Fitting a minibinder to a PIN domain nuclease

A surface that mixes hydrophobic side chains with lysine and arginine poses a double problem: a partner must cover the nonpolar groups without stranding charges or backbone amides away from water. The site considered here, on a PIN domain nuclease from an unclassified Candidatus Nanohaloarchaea organism, was such a surface. Its partner was a helical minibinder of 85 residues.

Target sequence: MKSEKNCFADSTFLIDLAKGVKEAKSIRKKAKIISTSKLCVYELAKFSGFDLDKVDENKTEHLELGDIRKAGDIYRELRRKGEMINQIDILIASQAIKRDKKLLTADSDFKKIEEVETRFYREI

Starting binder sequence: NEEEEELLAELREAMERLLEEFAEFVEENGLLDSEPDDVEGQADLFNYLYGPSLAELSDEAREEYIDEFVENAMRRWRRLRARRR

Co-folded model of the target and the binder:
Amino acid sequence: MKSEKNCFADSTFLIDLAKGVKEAKSIRKKAKIISTSKLCVYELAKFSGFDLDKVDENKTEHLELGDIRKAGDIYRELRRKGEMINQIDILIASQAIKRDKKLLTADSDFKKIEEVETRFYREI
Amino acid sequence: NEEEEELLAELREAMERLLEEFAEFVEENGLLDSEPDDVEGQADLFNYLYGPSLAELSDEAREEYIDEFVENAMRRWRRLRARRR
Repeated sequence: MKSEKNCFADSTFLIDLAKGVKEAKSIRKKAKIISTSKLCVYELAKFSGFDLDKVDENKTEHLELGDIRKAGDIYRELRRKGEMINQIDILIASQAIKRDKKLLTADSDFKKIEEVETRFYREI
Repeated sequence: NEEEEELLAELREAMERLLEEFAEFVEENGLLDSEPDDVEGQADLFNYLYGPSLAELSDEAREEYIDEFVENAMRRWRRLRARRR
């Protein structure tokens, strides 16, 4: 049986795709569904002229109250461990967790969040 | 199968509008002076962000659609670059 896991992409995947990174291109073609966070679209908006009004709303997930609650739990755990990461990344991980999706990323900081199942498609 | 072929036909019809929007994006973002590999990556991201869901396609059909979009996007980019002169 082929893996039909739905992936939840972070901004590193989207940026790598735009840069033509081989590993990102391969995943784009082979993954059945790749969704992302509106927070990742925000991060792209800081660096490109993409027309945000035209982004396909079916691919991007809103931040919901359940995601916020989960992110708060993760934040407290990371603070307790002394392993704090970028706070937007905590929110993105919580969205992946609440949706039972693999987080598709090249950012190794996500390893610090034990609850999120990650798909690391390249390493430094 | 018949459902997949009908979906592909719809996606291909929609592709022309998406390619027109990509051409506008190319001009608005100064991509005519970019390297081909960079433009190709931008086309991939553009298709992801603005393109339709491909979830119901087989792996083979999905790959074919994406390759077709990128190939056509690059053809449009080359034409725009040639007319610049």

All structures and binding effects described here came from computation, and none was measured. Each design was made from the baseline, the best binder so far, and its mutations were kept only if it improved on that baseline.

The first design carried F25I in binder helix 1, where Phe25 had rested against the target's Phe50. The mutation was predicted to be roughly affinity-neutral. Ile25 only grazed target Gly49, which suggested that the lost aromatic contact had contributed little. The starting binder remained the baseline.

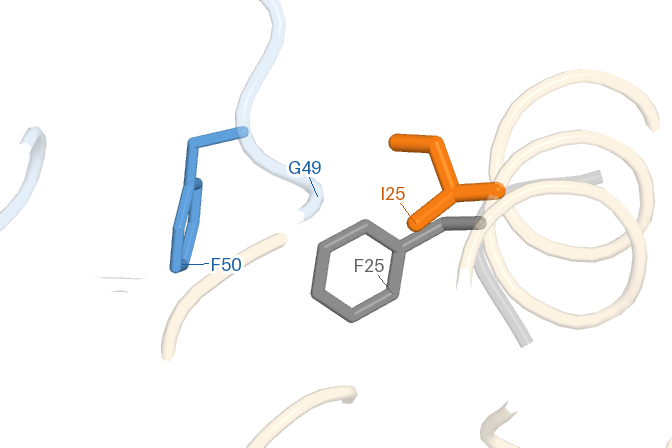
F25I beside target Gly49 and Phe50, with the old side chain gray, the new one orange and target residues blue. Each close-up shows one of several predicted models, with close polar atoms joined by dashes; the discussion ignores those that don't recur across predictions.

In G41V/I66W, the mutations replaced Gly41 of helix 2, which skimmed target Leu17, Ala18 and Gly20, and Ile66 of helix 3, which lay against target Arg28 and Lys29. After these changes, the binder was expected to bind far more loosely. No reliable complex emerged. Both substitutions added bulk near the target, so crowding was plausible, but this pair could not show where.

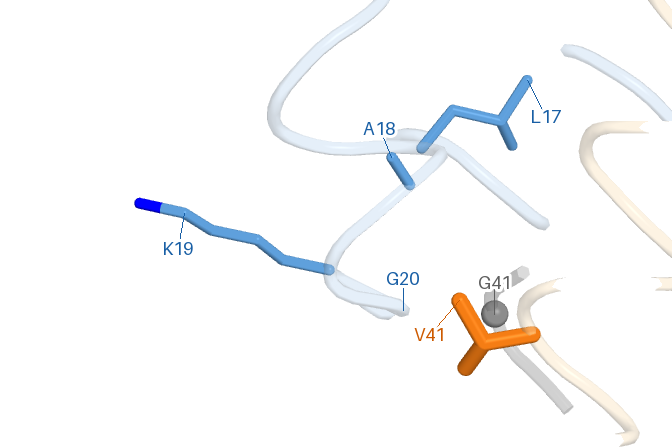
G41V with target Leu17, Ala18, Lys19 and Gly20.

Y48Q altered a helix 2 tyrosine that contacted the target's Leu14, Arg28, Ile34 and Lys59 and hydrogen-bonded to the Ile34 backbone. Versus the baseline, it was predicted to bind worse. Gln48 kept that bond, added one to Arg28 and touched Leu17, but no longer packed against Leu14 or Lys59. Binder Phe25 and Leu45 also left target Phe50. A flexible amide apparently could not replace the broad surface of a ring.

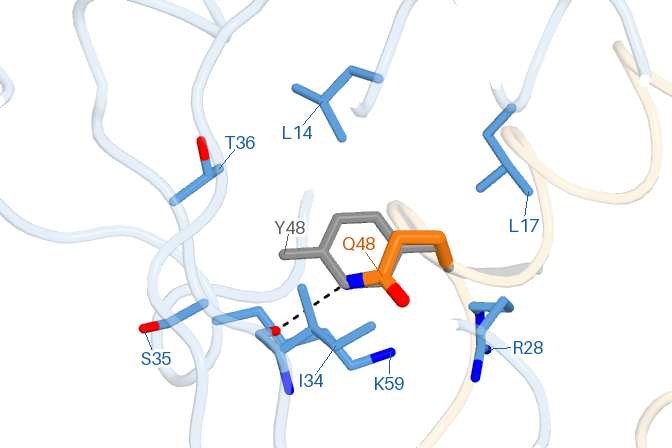
Y48Q among target Leu14, Leu17, Arg28, Ile34 and Lys59.

N47P/Y50G also changed helix 2. Asn47 had hydrogen-bonded to target Arg28, while Tyr50 had covered target Phe50, Lys54 and Val55 and bonded to the Asp51 backbone. Relative to the baseline, predicted binding deteriorated sharply, and the binder could not be placed with confidence. Proline lacks the amide hydrogen that a helix uses, and glycine removes the side chain while loosening the backbone. Either could have been responsible.

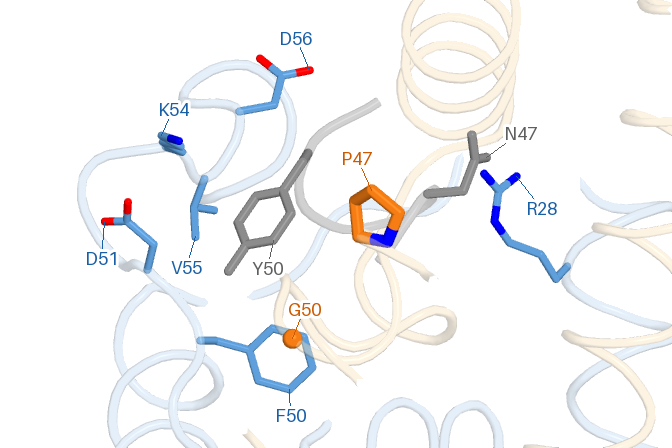
N47P/Y50G laid onto the earlier design's pose, near target Arg28, Phe50, Asp51, Lys54 and Val55.

L45A/L54F combined a change at Leu45, seated against target Ala18 and Phe50, with one at loop residue Leu54, which brushed target Arg28 and Lys32. The variant was expected to fall short of the baseline. Ala45 retained both partners, Phe54 made no lasting target contact, and binder Gln42 gained a backbone hydrogen bond with Ala18. Less buried surface at 45 or a poor fit at 54 might have explained the decline.

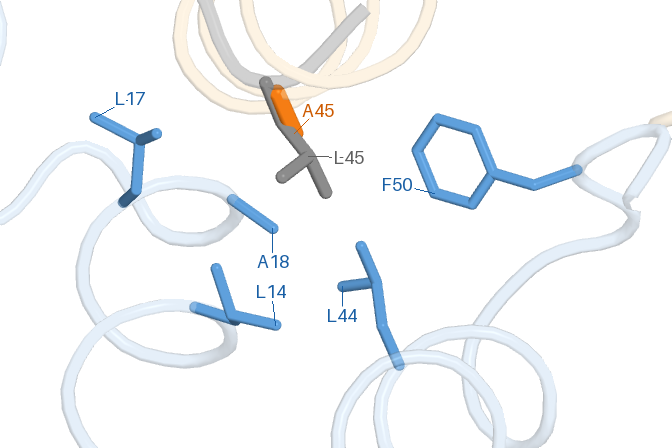
L45A with target Leu14, Leu17, Ala18, Leu44 and Phe50.

L49T lay near the end of helix 2, where Leu49 touched target Leu44 and Phe50 and shared a backbone hydrogen bond with target Asp56. Its predicted effect was essentially affinity-neutral, and it was not kept. Thr49 packed against Val55 instead and preserved the backbone bond, perhaps enough to compensate. Elsewhere, binder Asp59 formed a salt bridge with target Lys5, although binder Arg62 also approached that positive charge.

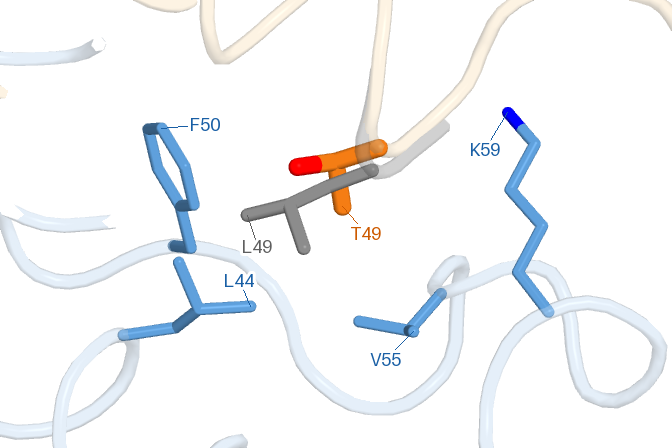
L49T with target Leu44, Phe50, Val55 and Lys59.

A55S added a hydroxyl to a loop alanine that leaned on target Ile33. After this mutation, the binder was predicted to bind tighter, and the design became the baseline. Ser55 touched target Lys32 as well as Ile33; a small polar group may have suited this partly charged edge. Binder Asp59 and Arg62 again approached target Lys5, but that arrangement had brought no net gain with L49T and was unlikely to be the whole explanation.

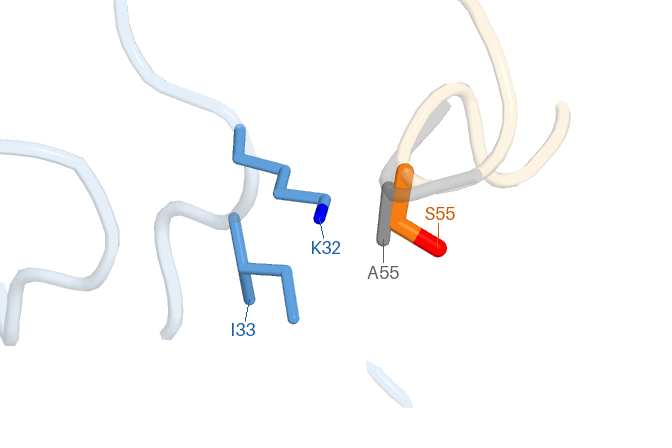
A55S next to target Lys32 and Ile33.

D38E/L49M lengthened Asp38 in helix 2, which scarcely reached target Ala18, and again replaced Leu49, the neighbor of target Leu44 and Phe50. Versus the baseline, it was predicted to bind better, and both mutations joined A55S in the new baseline. Glu38 lightly touched Ala18 and Lys19. Met49 spanned Leu44, Phe50 and Val55 and kept the Asp56 bond, although binder Leu45 lost target Leu44 and binder Tyr50 lost target Phe50. Flexible methionine plausibly covered the patch more fully than leucine or threonine, but its effect was not separated from that of Glu38.

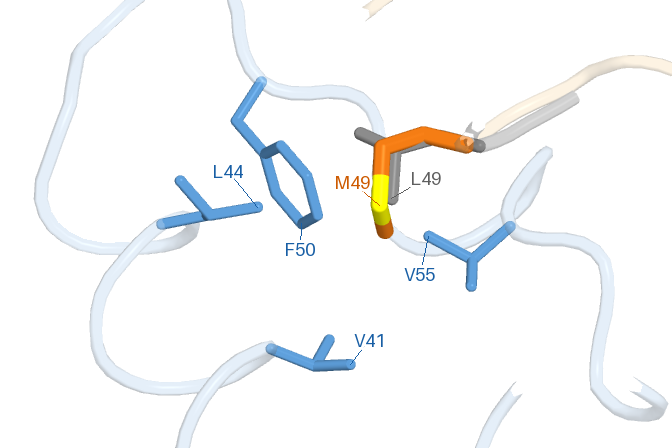
L49M with target Val41, Leu44, Phe50 and Val55.

E13A/Q42N changed Glu13 in helix 1, which had no persistent target contact, and Gln42 in helix 2, whose backbone bonded to that of target Ala18. Relative to the baseline, computed binding deteriorated greatly. Ala13 stayed clear of the target, while Asn42 kept the bond and added a side-chain bond to the Ala18 backbone. Binder Asn29 bonded to the target Gly49 backbone and binder Leu45 reached target Leu17, but binder Tyr50 stopped packing against target Asp51. These shifts did not explain so large a loss.

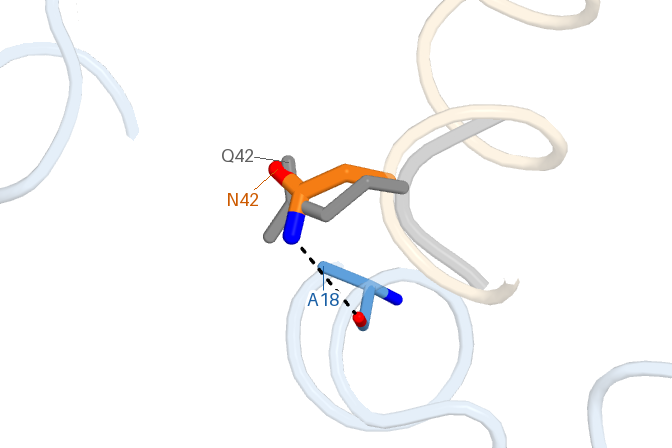
Q42N, from the E13A/Q42N design, beside target Ala18.

Q42N was then made alone, shortening the same neighbor of target Ala18. The variant was expected to fall far short of the baseline, so E13A was not needed for a large loss. The extra hydrogen bond reappeared, and binder Tyr50 exchanged packing on target Asp51 for Phe50. The contacts again offered no clear cause, although asparagine generally favors helices less than glutamine does.

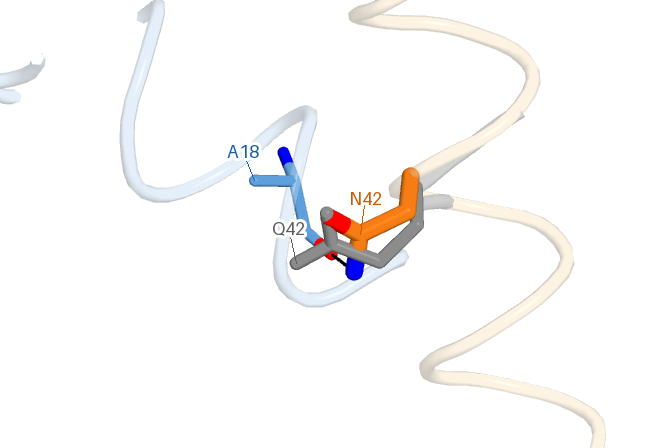
Q42N alone, beside target Ala18.

D59Y/E63L removed two acids from helix 3: Asp59, paired with target Lys5, and Glu63, lying along target Lys29. The design was predicted to be strongly affinity-reducing. Tyr59 rested on target Lys30 with no salt bridge, and Leu63 still touched Lys29. Losing negative charge opposite these lysines was a likely cause, though the share of each mutation was unknown.

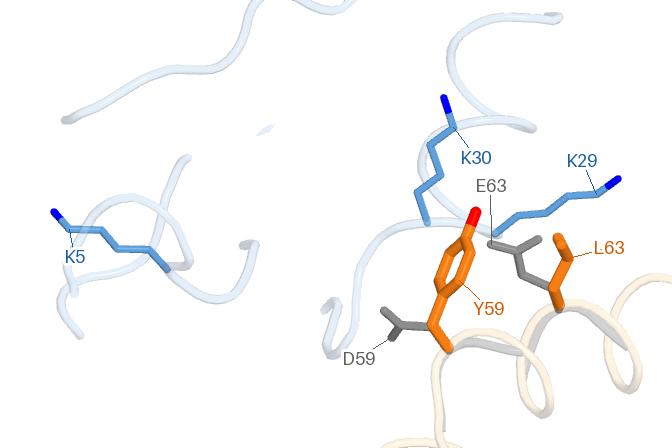
D59Y/E63L with target Lys5, Lys29 and Lys30.

D44W placed a large ring in helix 2, where Asp44 had touched target Leu17. With this change, the binder was expected to bind more loosely. Trp44 reached Leu17, Arg28 and Ile34, and binder Asp37 gained a salt bridge to target Lys25. However, binder Gln42 and Leu45 lost their contacts with target Ala18, and binder Tyr48 lost target Leu14. The indole seemed to win its contacts by displacing the helix.

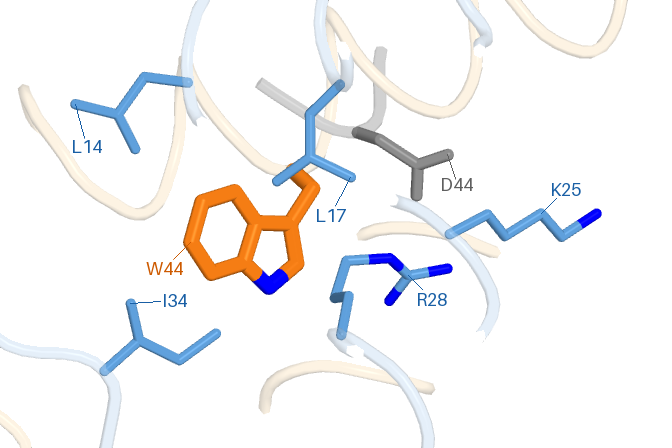
D44W among target Leu14, Leu17, Lys25, Arg28 and Ile34.

E40Y replaced the helix 2 glutamate that formed a salt bridge with target Lys25. Versus the baseline, it was predicted to bind worse. Tyr40 lay against the same lysine, but packing was apparently a poor substitute for charge pairing.

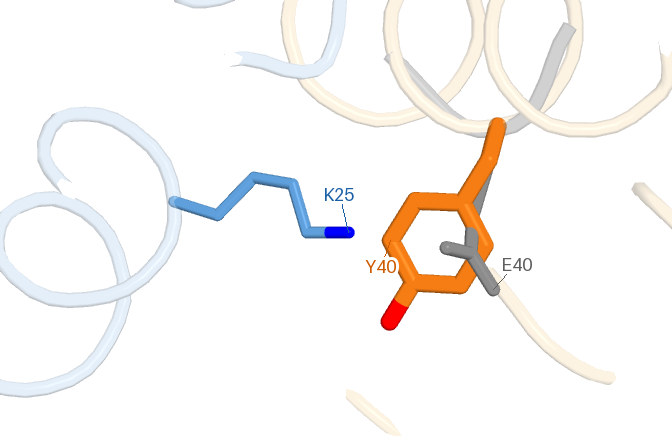
E40Y beside target Lys25.

E63Y returned to Glu63 and its contact with target Lys29. Relative to the baseline, predicted binding deteriorated. Tyr63 touched both Lys29 and Lys30. Although Glu63 had formed no salt bridge, its charge probably complemented these lysines, a reading also consistent with the earlier design containing Leu63.

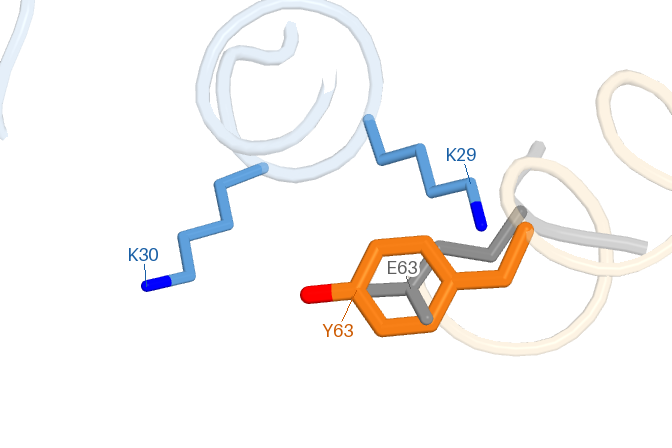
E63Y with target Lys29 and Lys30.

I66Q introduced an amide where Ile66 had nestled against target Arg28 and Lys29. The variant was expected to fall short of the baseline. Gln66 hydrogen-bonded to the Arg28 backbone but gave up the packing. Arginine and lysine have long hydrocarbon stems, which isoleucine presumably covered better.

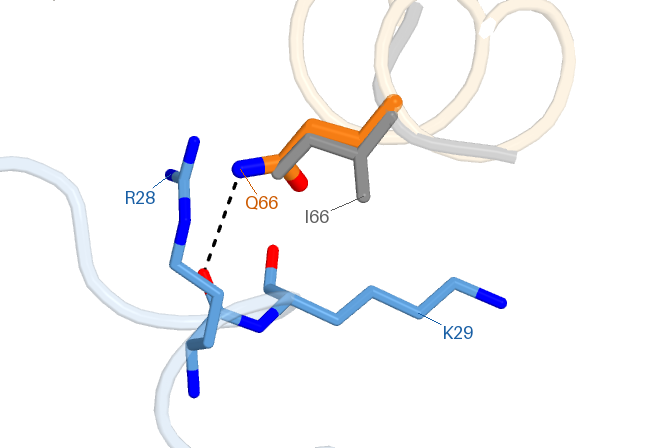
I66Q with target Arg28 and Lys29.

I66W, this time alone, enlarged the same isoleucine opposite target Arg28 and Lys29. It was predicted to be strongly affinity-reducing. Trp66 still touched both residues, so the contacts did not reveal why. Together with I66Q, the result suggested a need for a compact nonpolar side chain. Tryptophan could thus have accounted for much of the loss with G41V/I66W, leaving the effect of Val41 unresolved.

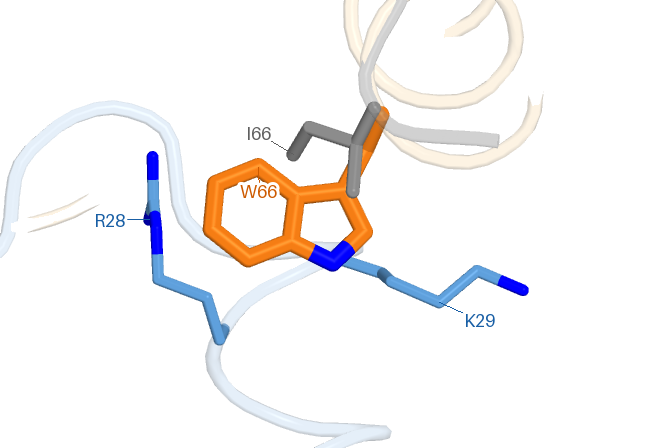
I66W with target Arg28 and Lys29.

E21D/D37E shortened Glu21 in helix 1, salt-bridged to target Lys54, and lengthened Asp37, at the fringe of target Lys19 and Gly20. After this exchange, the binder was expected to bind more loosely. Both residues kept their charges and contacts, leaving the decline unexplained, though aspartate's weaker helix preference at 21 may have contributed.

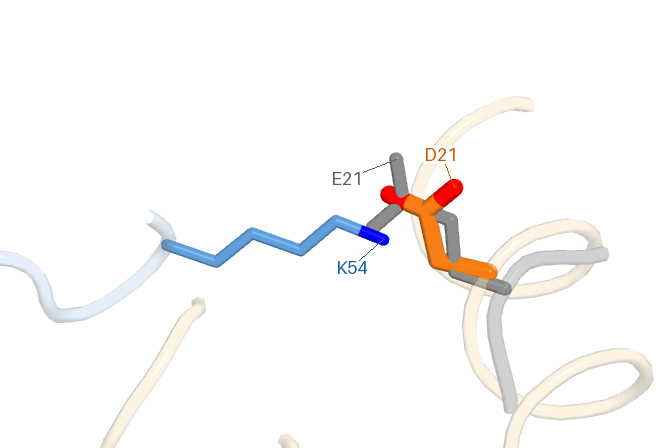
E21D beside target Lys54.

D67Y replaced the helix 3 aspartate that formed a salt bridge with target Lys29. Versus the baseline, it was predicted to bind far worse. Tyr67 found no steady partner on the target, so the ion pair was apparently lost with nothing in return.

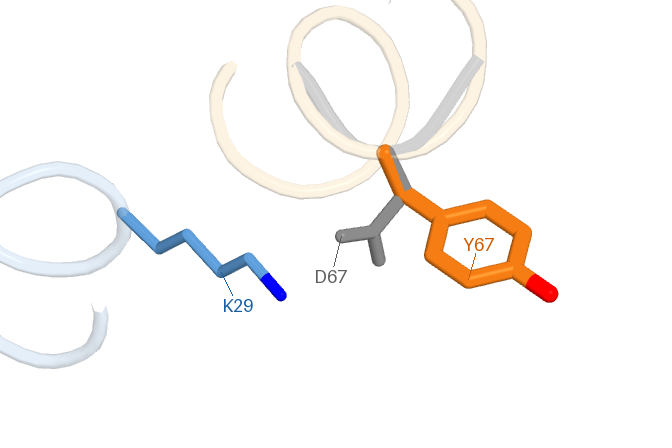
D67Y near target Lys29.

The best design overall was D38E/L49M/A55S, predicted to bind far better than the starting binder through a confidently modelled interface.

Final binder sequence: NEEEEELLAELREAMERLLEEFAEFVEENGLLDSEPDEVEGQADLFNYMYGPSLSELSDEAREEYIDEFVENAMRRWRRLRARRR

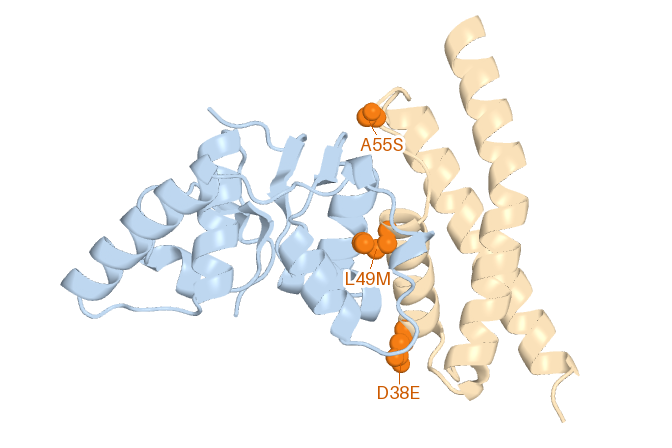
The final complex, with the target pale blue, the binder pale orange and side chains that differ from the start as orange spheres.

For this target, the predictions favored a nonpolar center on binder helix 2, bordered by acids. An aromatic Tyr48 suited target Leu14 and Ile34, and Met49, introduced together with Glu38, covered target Leu44, Phe50 and Val55. Leu45 and Tyr50 completed this center, although neither was varied alone. Glutamine was preferred to asparagine at binder position 42, serine to alanine at 55, and compact isoleucine to glutamine or tryptophan at 66.

Around the center, the predictions favored binder Glu40 opposite target Lys25, and binder Glu63 and Asp67 opposite target Lys29. Support for binder Asp59 at target Lys5 and binder Glu21 at target Lys54 came only from paired mutations. The changes to avoid were trading these acids for uncharged bulk, putting tryptophan at 44 or 66, and probably placing proline or glycine at 47 and 50. An added hydrogen bond or contact did not by itself improve predicted binding.